# Substitutions in a minibinder against a DUF3788 family protein

The target is a DUF3788 family protein from Chloroflexota, or possibly one domain of it.

Target sequence: MLFLGVFSMSIGYFTDKKTEPADTDVRRVIGSRLSLWEKVINGIQSTYSPMEDFKFLYGSNYGWGRRFRLKGQLLTSLYPTEGGFTVQIILDPESIEAALNMNTGKNTRQAIEKATPYPEGRWLFIPVENQDDVKDIFDLLILRVKSKKLVKS

Starting binder, the first baseline: NAIAYYLQILIDAAEDGDDAGLDDEELAQIVYLVADDQGGTEPDSYVDAARELYDLYRERVAEGKIPPEVQRRLDRIFERIFAYLERLRRAAQ

Every structure and every effect on binding here is a computational prediction, not a measurement.

## Glutamine 29 to glutamate

Problem: Does changing glutamine 29 to glutamate, in helix 2, make the binder less effective?

Solution: Yes, predicted binding is weaker, so the baseline stays. Both side chains hydrogen-bond to the target's Trp123, but glutamate trades packing against its Tyr58 for a hydrogen bond to its Tyr62. Burying a charge among these rings probably costs more than that bond repays.

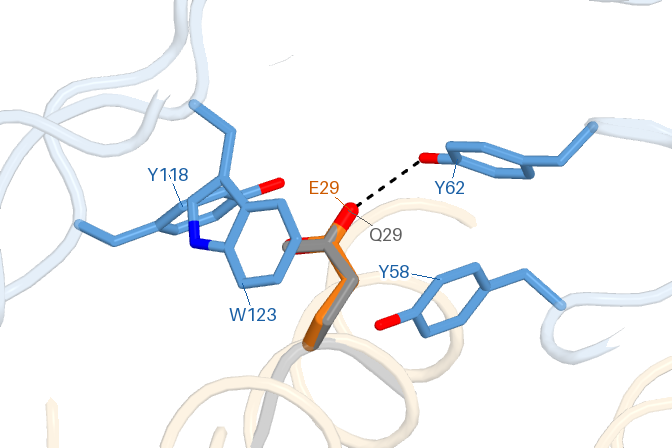
Glutamine 29 (gray) to glutamate (orange), with target Tyr58, Tyr62, Tyr118 and Trp123 in blue. Here and below, any dashes link polar atoms that lie close in one sampled model; only those that persist from model to model count as bonds in the text.

## Glycine 21 to aspartate

Problem: What is the verdict on glycine 21 to aspartate, in a binder loop?

Solution: Indifferent: no real change is predicted, and the baseline stays. Aspartate keeps the backbone hydrogen bond to target Arg67 and adds a salt bridge to Arg69. It also approaches the target's negative Asp53, so attraction and repulsion may cancel.

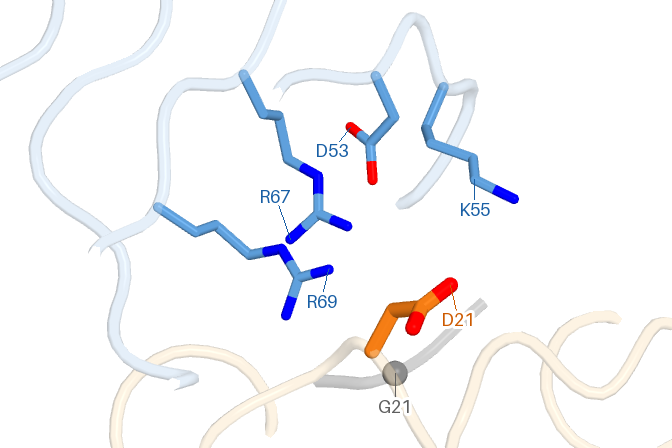
Glycine 21 to aspartate, with target Asp53, Lys55, Arg67 and Arg69.

## Glutamate 26 to aspartate, tyrosine 32 to glutamine, leucine 33 to valine

Problem: What do these three helix 2 substitutions do to the interaction?

Solution: They loosen it greatly in the prediction, and the mutant is dropped. In the baseline, Glu26 engages target Tyr58, Arg67 and Leu74, Tyr32 lies against target Tyr118, Pro119 and Glu120, and Leu33 meets target Tyr62. Smaller side chains may fall short of these partners, but the mutant cannot be placed reliably, and no single substitution can be blamed.

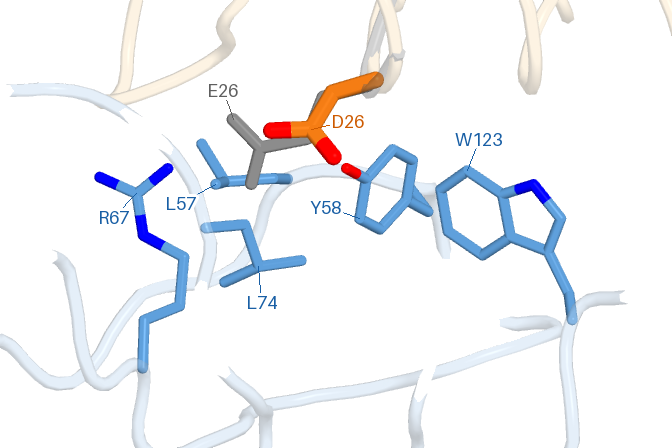
Glutamate 26 to aspartate, overlaid on the baseline's pose, with target Tyr58, Arg67 and Leu74.

## Alanine 13 to glutamine

Problem: What does alanine 13 to glutamine, in helix 1, do to affinity?

Solution: It leaves predicted affinity about the same, so alanine stays. Alanine has no stable contact with the target, and glutamine only grazes target Leu57, apparently too lightly to matter.

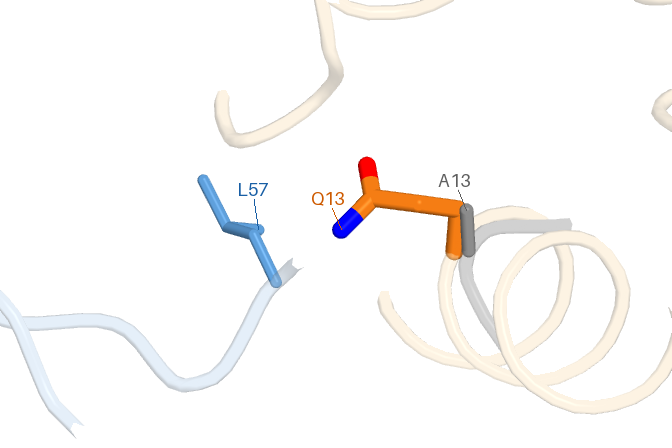
Alanine 13 to glutamine, with target Leu57.

## Tyrosine 84 to asparagine

Problem: Does tyrosine 84 to asparagine, in helix 4, make the binder less effective?

Solution: No, it is predicted to be about equally effective, and the baseline stands. Tyrosine only brushes target Glu120 here, so little seems lost when asparagine makes no lasting contact.

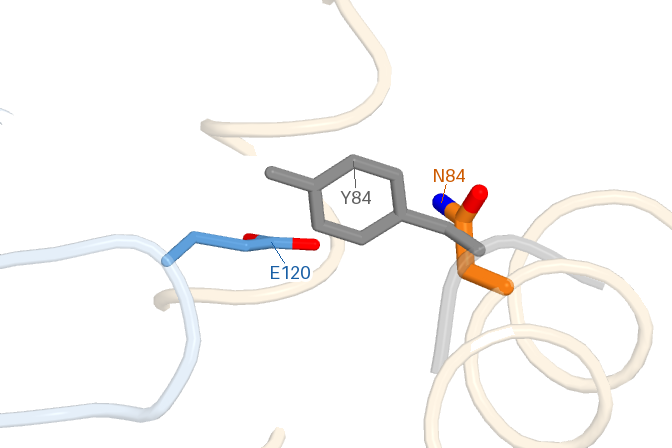
Tyrosine 84 to asparagine, with target Glu120.

## Glutamate 26 to glutamine

Problem: What is the verdict on glutamate 26 to glutamine, in helix 2?

Solution: Favorable: predicted binding is stronger, and this mutant becomes the baseline. The neutral amide gives up the salt bridge to target Arg67 but still hydrogen-bonds to Tyr58 and rests against Leu74. Elsewhere, binder Asp16 gains a salt bridge to target Lys55, and the binder's Gly21 backbone bonds to target Arg69. The benefit may come from these neighbors.

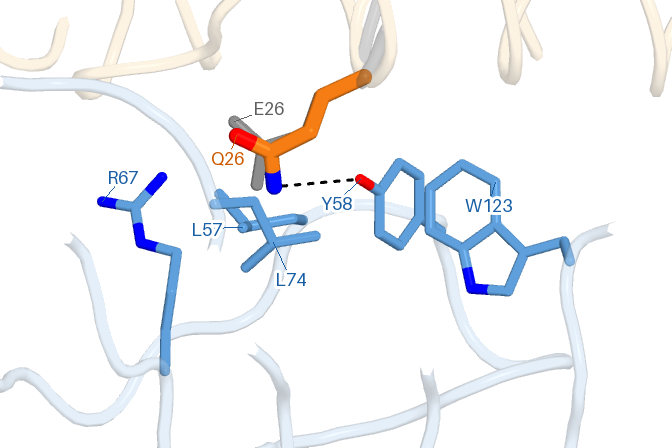
Glutamate 26 to glutamine, with target Tyr58, Arg67 and Leu74.

## Leucine 33 to glutamine

Problem: What does leucine 33 to glutamine, in helix 2, do to the interaction?

Solution: It loosens the modelled interaction, so the baseline keeps leucine. Glutamine preserves the packing against target Tyr62 and adds a hydrogen bond to it, so the contacts do not explain the loss.

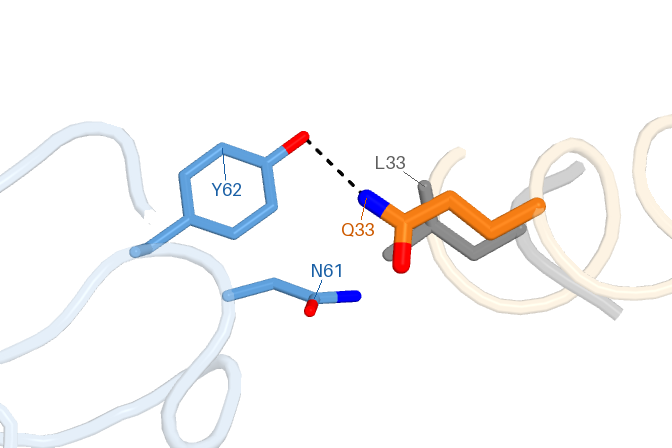
Leucine 33 to glutamine, with target Asn61 and Tyr62.

## Glycine 21 to aspartate, alongside Gln26

Problem: With Gln26 in the binder, what does glycine 21 to aspartate do to affinity?

Solution: It lowers predicted affinity sharply, and glycine stays. Aspartate again sits near target Asp53, now forming salt bridges with Lys55 and Arg69. The backbone bond to target Arg69 disappears, as does the one from binder Ala20 to target Arg67. Binder Asp16 moves from target Lys55 to Lys17, which loses its bridge to binder Asp12. This reshuffling may explain why a previously harmless substitution now hurts.

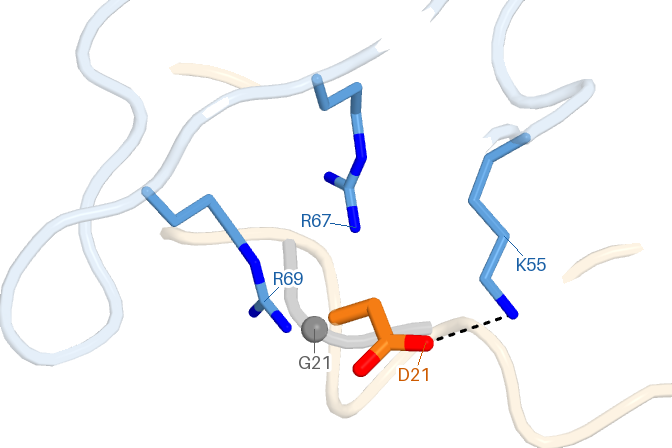
Glycine 21 to aspartate, with target Lys55, Arg67 and Arg69.

## Glutamine 29 to phenylalanine

Problem: Does glutamine 29 to phenylalanine make the binder less effective?

Solution: No, it is predicted to be more effective and becomes the baseline. Glutamine lies against target Tyr58 and Trp123, while phenylalanine also reaches Tyr62, Tyr118 and Phe125. A nonpolar ring plausibly fills this aromatic pocket without the cost of stripping water from a polar group.

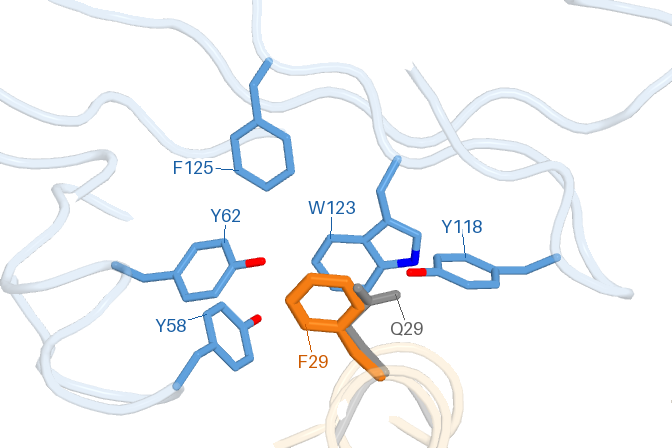
Glutamine 29 to phenylalanine, with target Tyr58, Tyr62, Tyr118, Trp123 and Phe125.

## Glutamine 26 to glutamate

Problem: With Phe29 in the binder, what is the verdict on returning glutamine 26 to glutamate?

Solution: Indifferent: computed binding hardly changes, so glutamine stays. Glutamate restores the salt bridge to target Arg67, and both side chains contact Tyr58 and Leu74. Glutamine's earlier advantage seems to depend on the surrounding sequence.

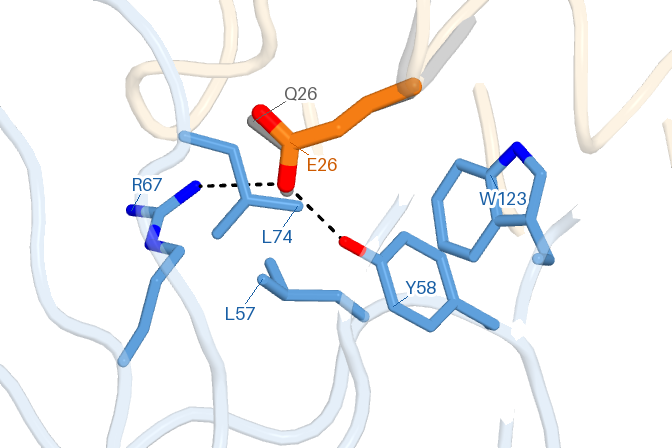
Glutamine 26 to glutamate, with target Tyr58, Arg67 and Leu74.

## Isoleucine 9 to valine, leucine 33 to glutamine, leucine 88 to lysine

Problem: What do these substitutions in helices 1, 2 and 4 do to the interaction?

Solution: They tighten the predicted interaction, and all three enter the baseline. Val9 still touches target Tyr58 but no longer Gly59. Gln33 adds a hydrogen bond to target Tyr62. Lys88, like leucine, lies along target Pro119 and Glu120, where a positive charge may be welcome. No one substitution can take the credit, and Gln33 alone is unfavorable on an earlier baseline.

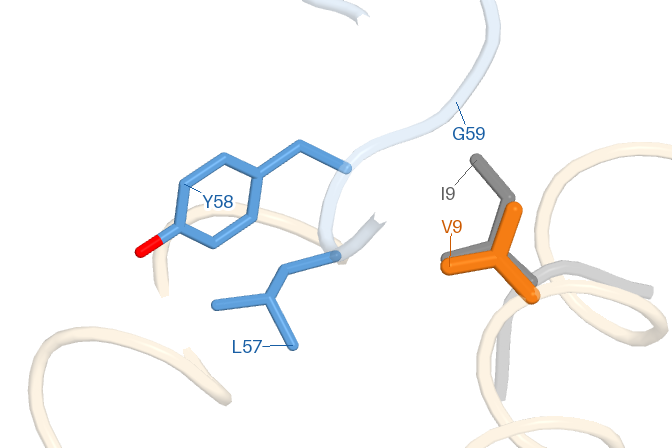
Isoleucine 9 to valine, with target Leu57, Tyr58 and Gly59.

## Phenylalanine 29 to glutamine

Problem: What does returning phenylalanine 29 to glutamine do to affinity?

Solution: It lowers predicted affinity, so phenylalanine stays. Glutamine touches and hydrogen-bonds to target Trp123 but loses Tyr58, Tyr62, Tyr118 and Phe125. Filling the pocket appears to be worth more than the hydrogen bond.

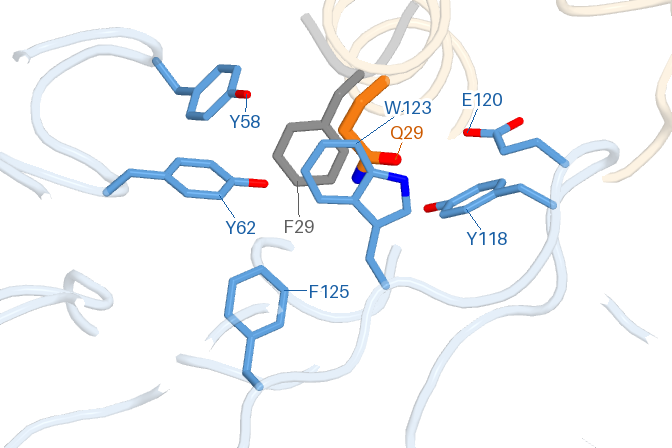
Phenylalanine 29 to glutamine, with target Tyr58, Tyr62, Tyr118, Trp123 and Phe125.

## Glutamine 8 to glutamate, aspartate 16 to glutamate, lysine 88 to arginine

Problem: Do these substitutions in helix 1, the loop and helix 4 make the binder less effective?

Solution: No, predicted binding is about equal, and the baseline stands. Glu8 loses only a glancing contact with target Lys17, and Glu16 keeps the salt bridge to target Lys55. Arg88 still lies along target Pro119 and Glu120, adding a hydrogen bond to the proline's backbone. Keeping the same charges and partners at positions 16 and 88 may be why little changes.

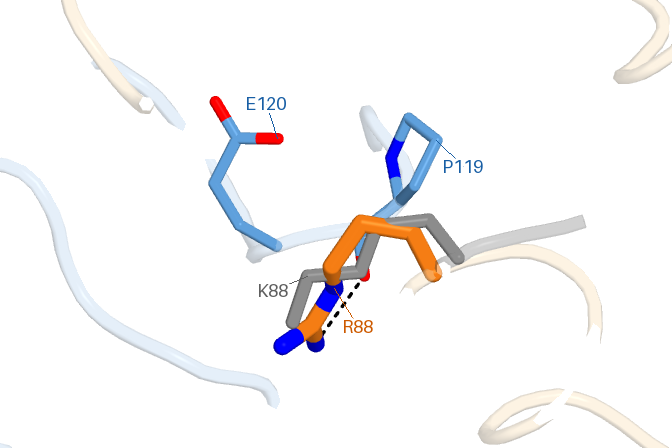
Lysine 88 to arginine, with target Pro119 and Glu120.

## Alanine 20 to valine, aspartate 23 to glutamate, phenylalanine 29 to arginine

Problem: What is the verdict on these substitutions in the loop and helix 2?

Solution: Unfavorable: predicted binding is far weaker, and the mutant is dropped. Val20 loses the backbone bond to target Arg67, while Glu23 keeps aspartate's contacts and adds a salt bridge to target Lys148. Arg29 bonds to target Tyr62 but loses Phe125. A charge in the aromatic pocket or a disturbed loop could be responsible, and this mutant cannot separate them.

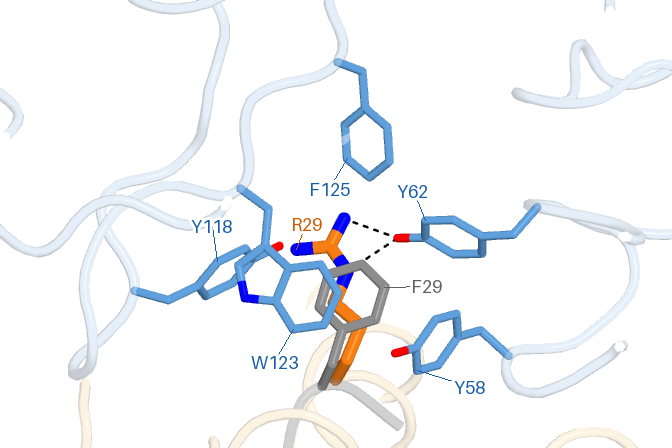
Phenylalanine 29 to arginine, with target Tyr58, Tyr62, Tyr118, Trp123 and Phe125.

## Glutamate 25 to lysine

Problem: What does glutamate 25 to lysine, in helix 2, do to the interaction?

Solution: It loosens the computed interaction, so glutamate stays. Both side chains rest against target Ile90 and Glu120, but lysine forfeits the salt bridges to target Arg144 and Lys148 and puts a positive charge beside that arginine. Trading attraction for repulsion probably explains the loss.

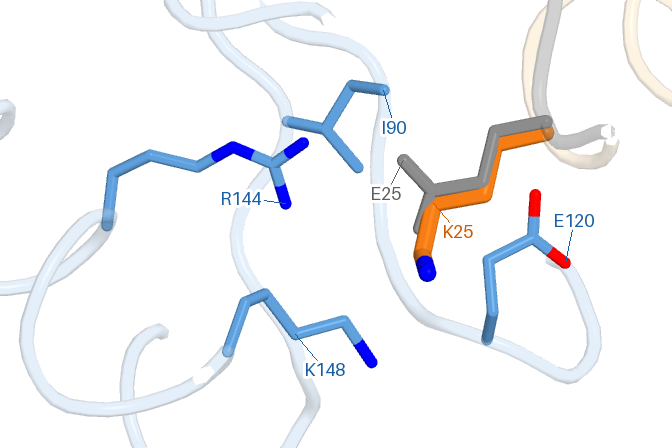
Glutamate 25 to lysine, with target Ile90, Glu120, Arg144 and Lys148.

## Glutamine 26 to isoleucine

Problem: What does glutamine 26 to isoleucine do to affinity?

Solution: It lowers predicted affinity greatly, and glutamine stays. Isoleucine still touches target Tyr58 and Leu74 and adds Trp123, but cannot make glutamine's hydrogen bond to Tyr58. Binder Asp12 and Asp16 also lose their salt bridges. Glutamine and glutamate both make the Tyr58 bond, which suggests that this site needs a polar tip.

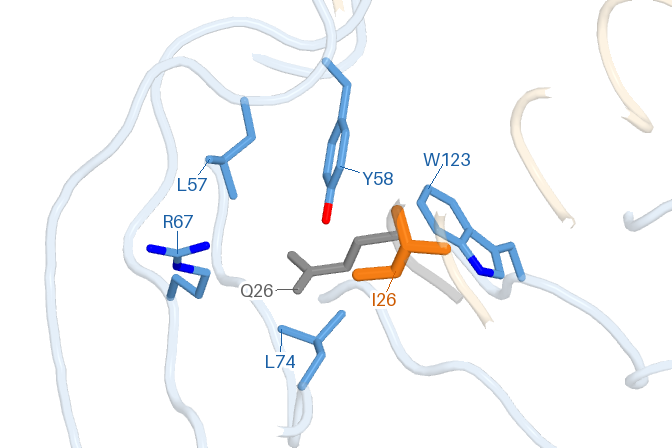
Glutamine 26 to isoleucine, with target Tyr58, Arg67, Leu74 and Trp123.

## What this target wants from a binder

The best design carries Val9, Gln26, Phe29, Gln33 and Lys88, and is predicted to bind far better than the start.

Final binder: NAIAYYLQVLIDAAEDGDDAGLDDEQLAFIVYQVADDQGGTEPDSYVDAARELYDLYRERVAEGKIPPEVQRRLDRIFERIFAYLERKRRAAQ

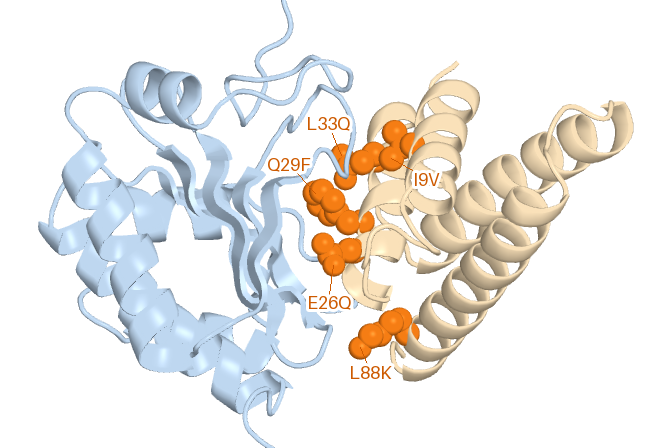
The final complex, with the target pale blue, the binder pale orange and the substituted side chains as orange spheres.

The predictions favor an interface centered on binder helix 2. Position 29 does best with a nonpolar ring in the target's aromatic pocket, position 25 with a negative charge facing target Arg144 and Lys148, and position 26 with glutamine or glutamate bonding to target Tyr58. Binder Tyr32 lies along target Tyr118, Pro119 and Glu120, though it is never tested alone. In the loop, glycine at 21 suits backbone bonding to target Arg67 and Arg69. Binder Val9, Gln33 and Lys88 are supported only as a set.

The predictions disfavor a polar or charged side chain at 29, a positive charge at 25, isoleucine at 26, and shrinking 26, 32 and 33 together. Aspartate at 21 is neutral at best, and its differing outcomes show why a substitution needs rechecking whenever the baseline changes.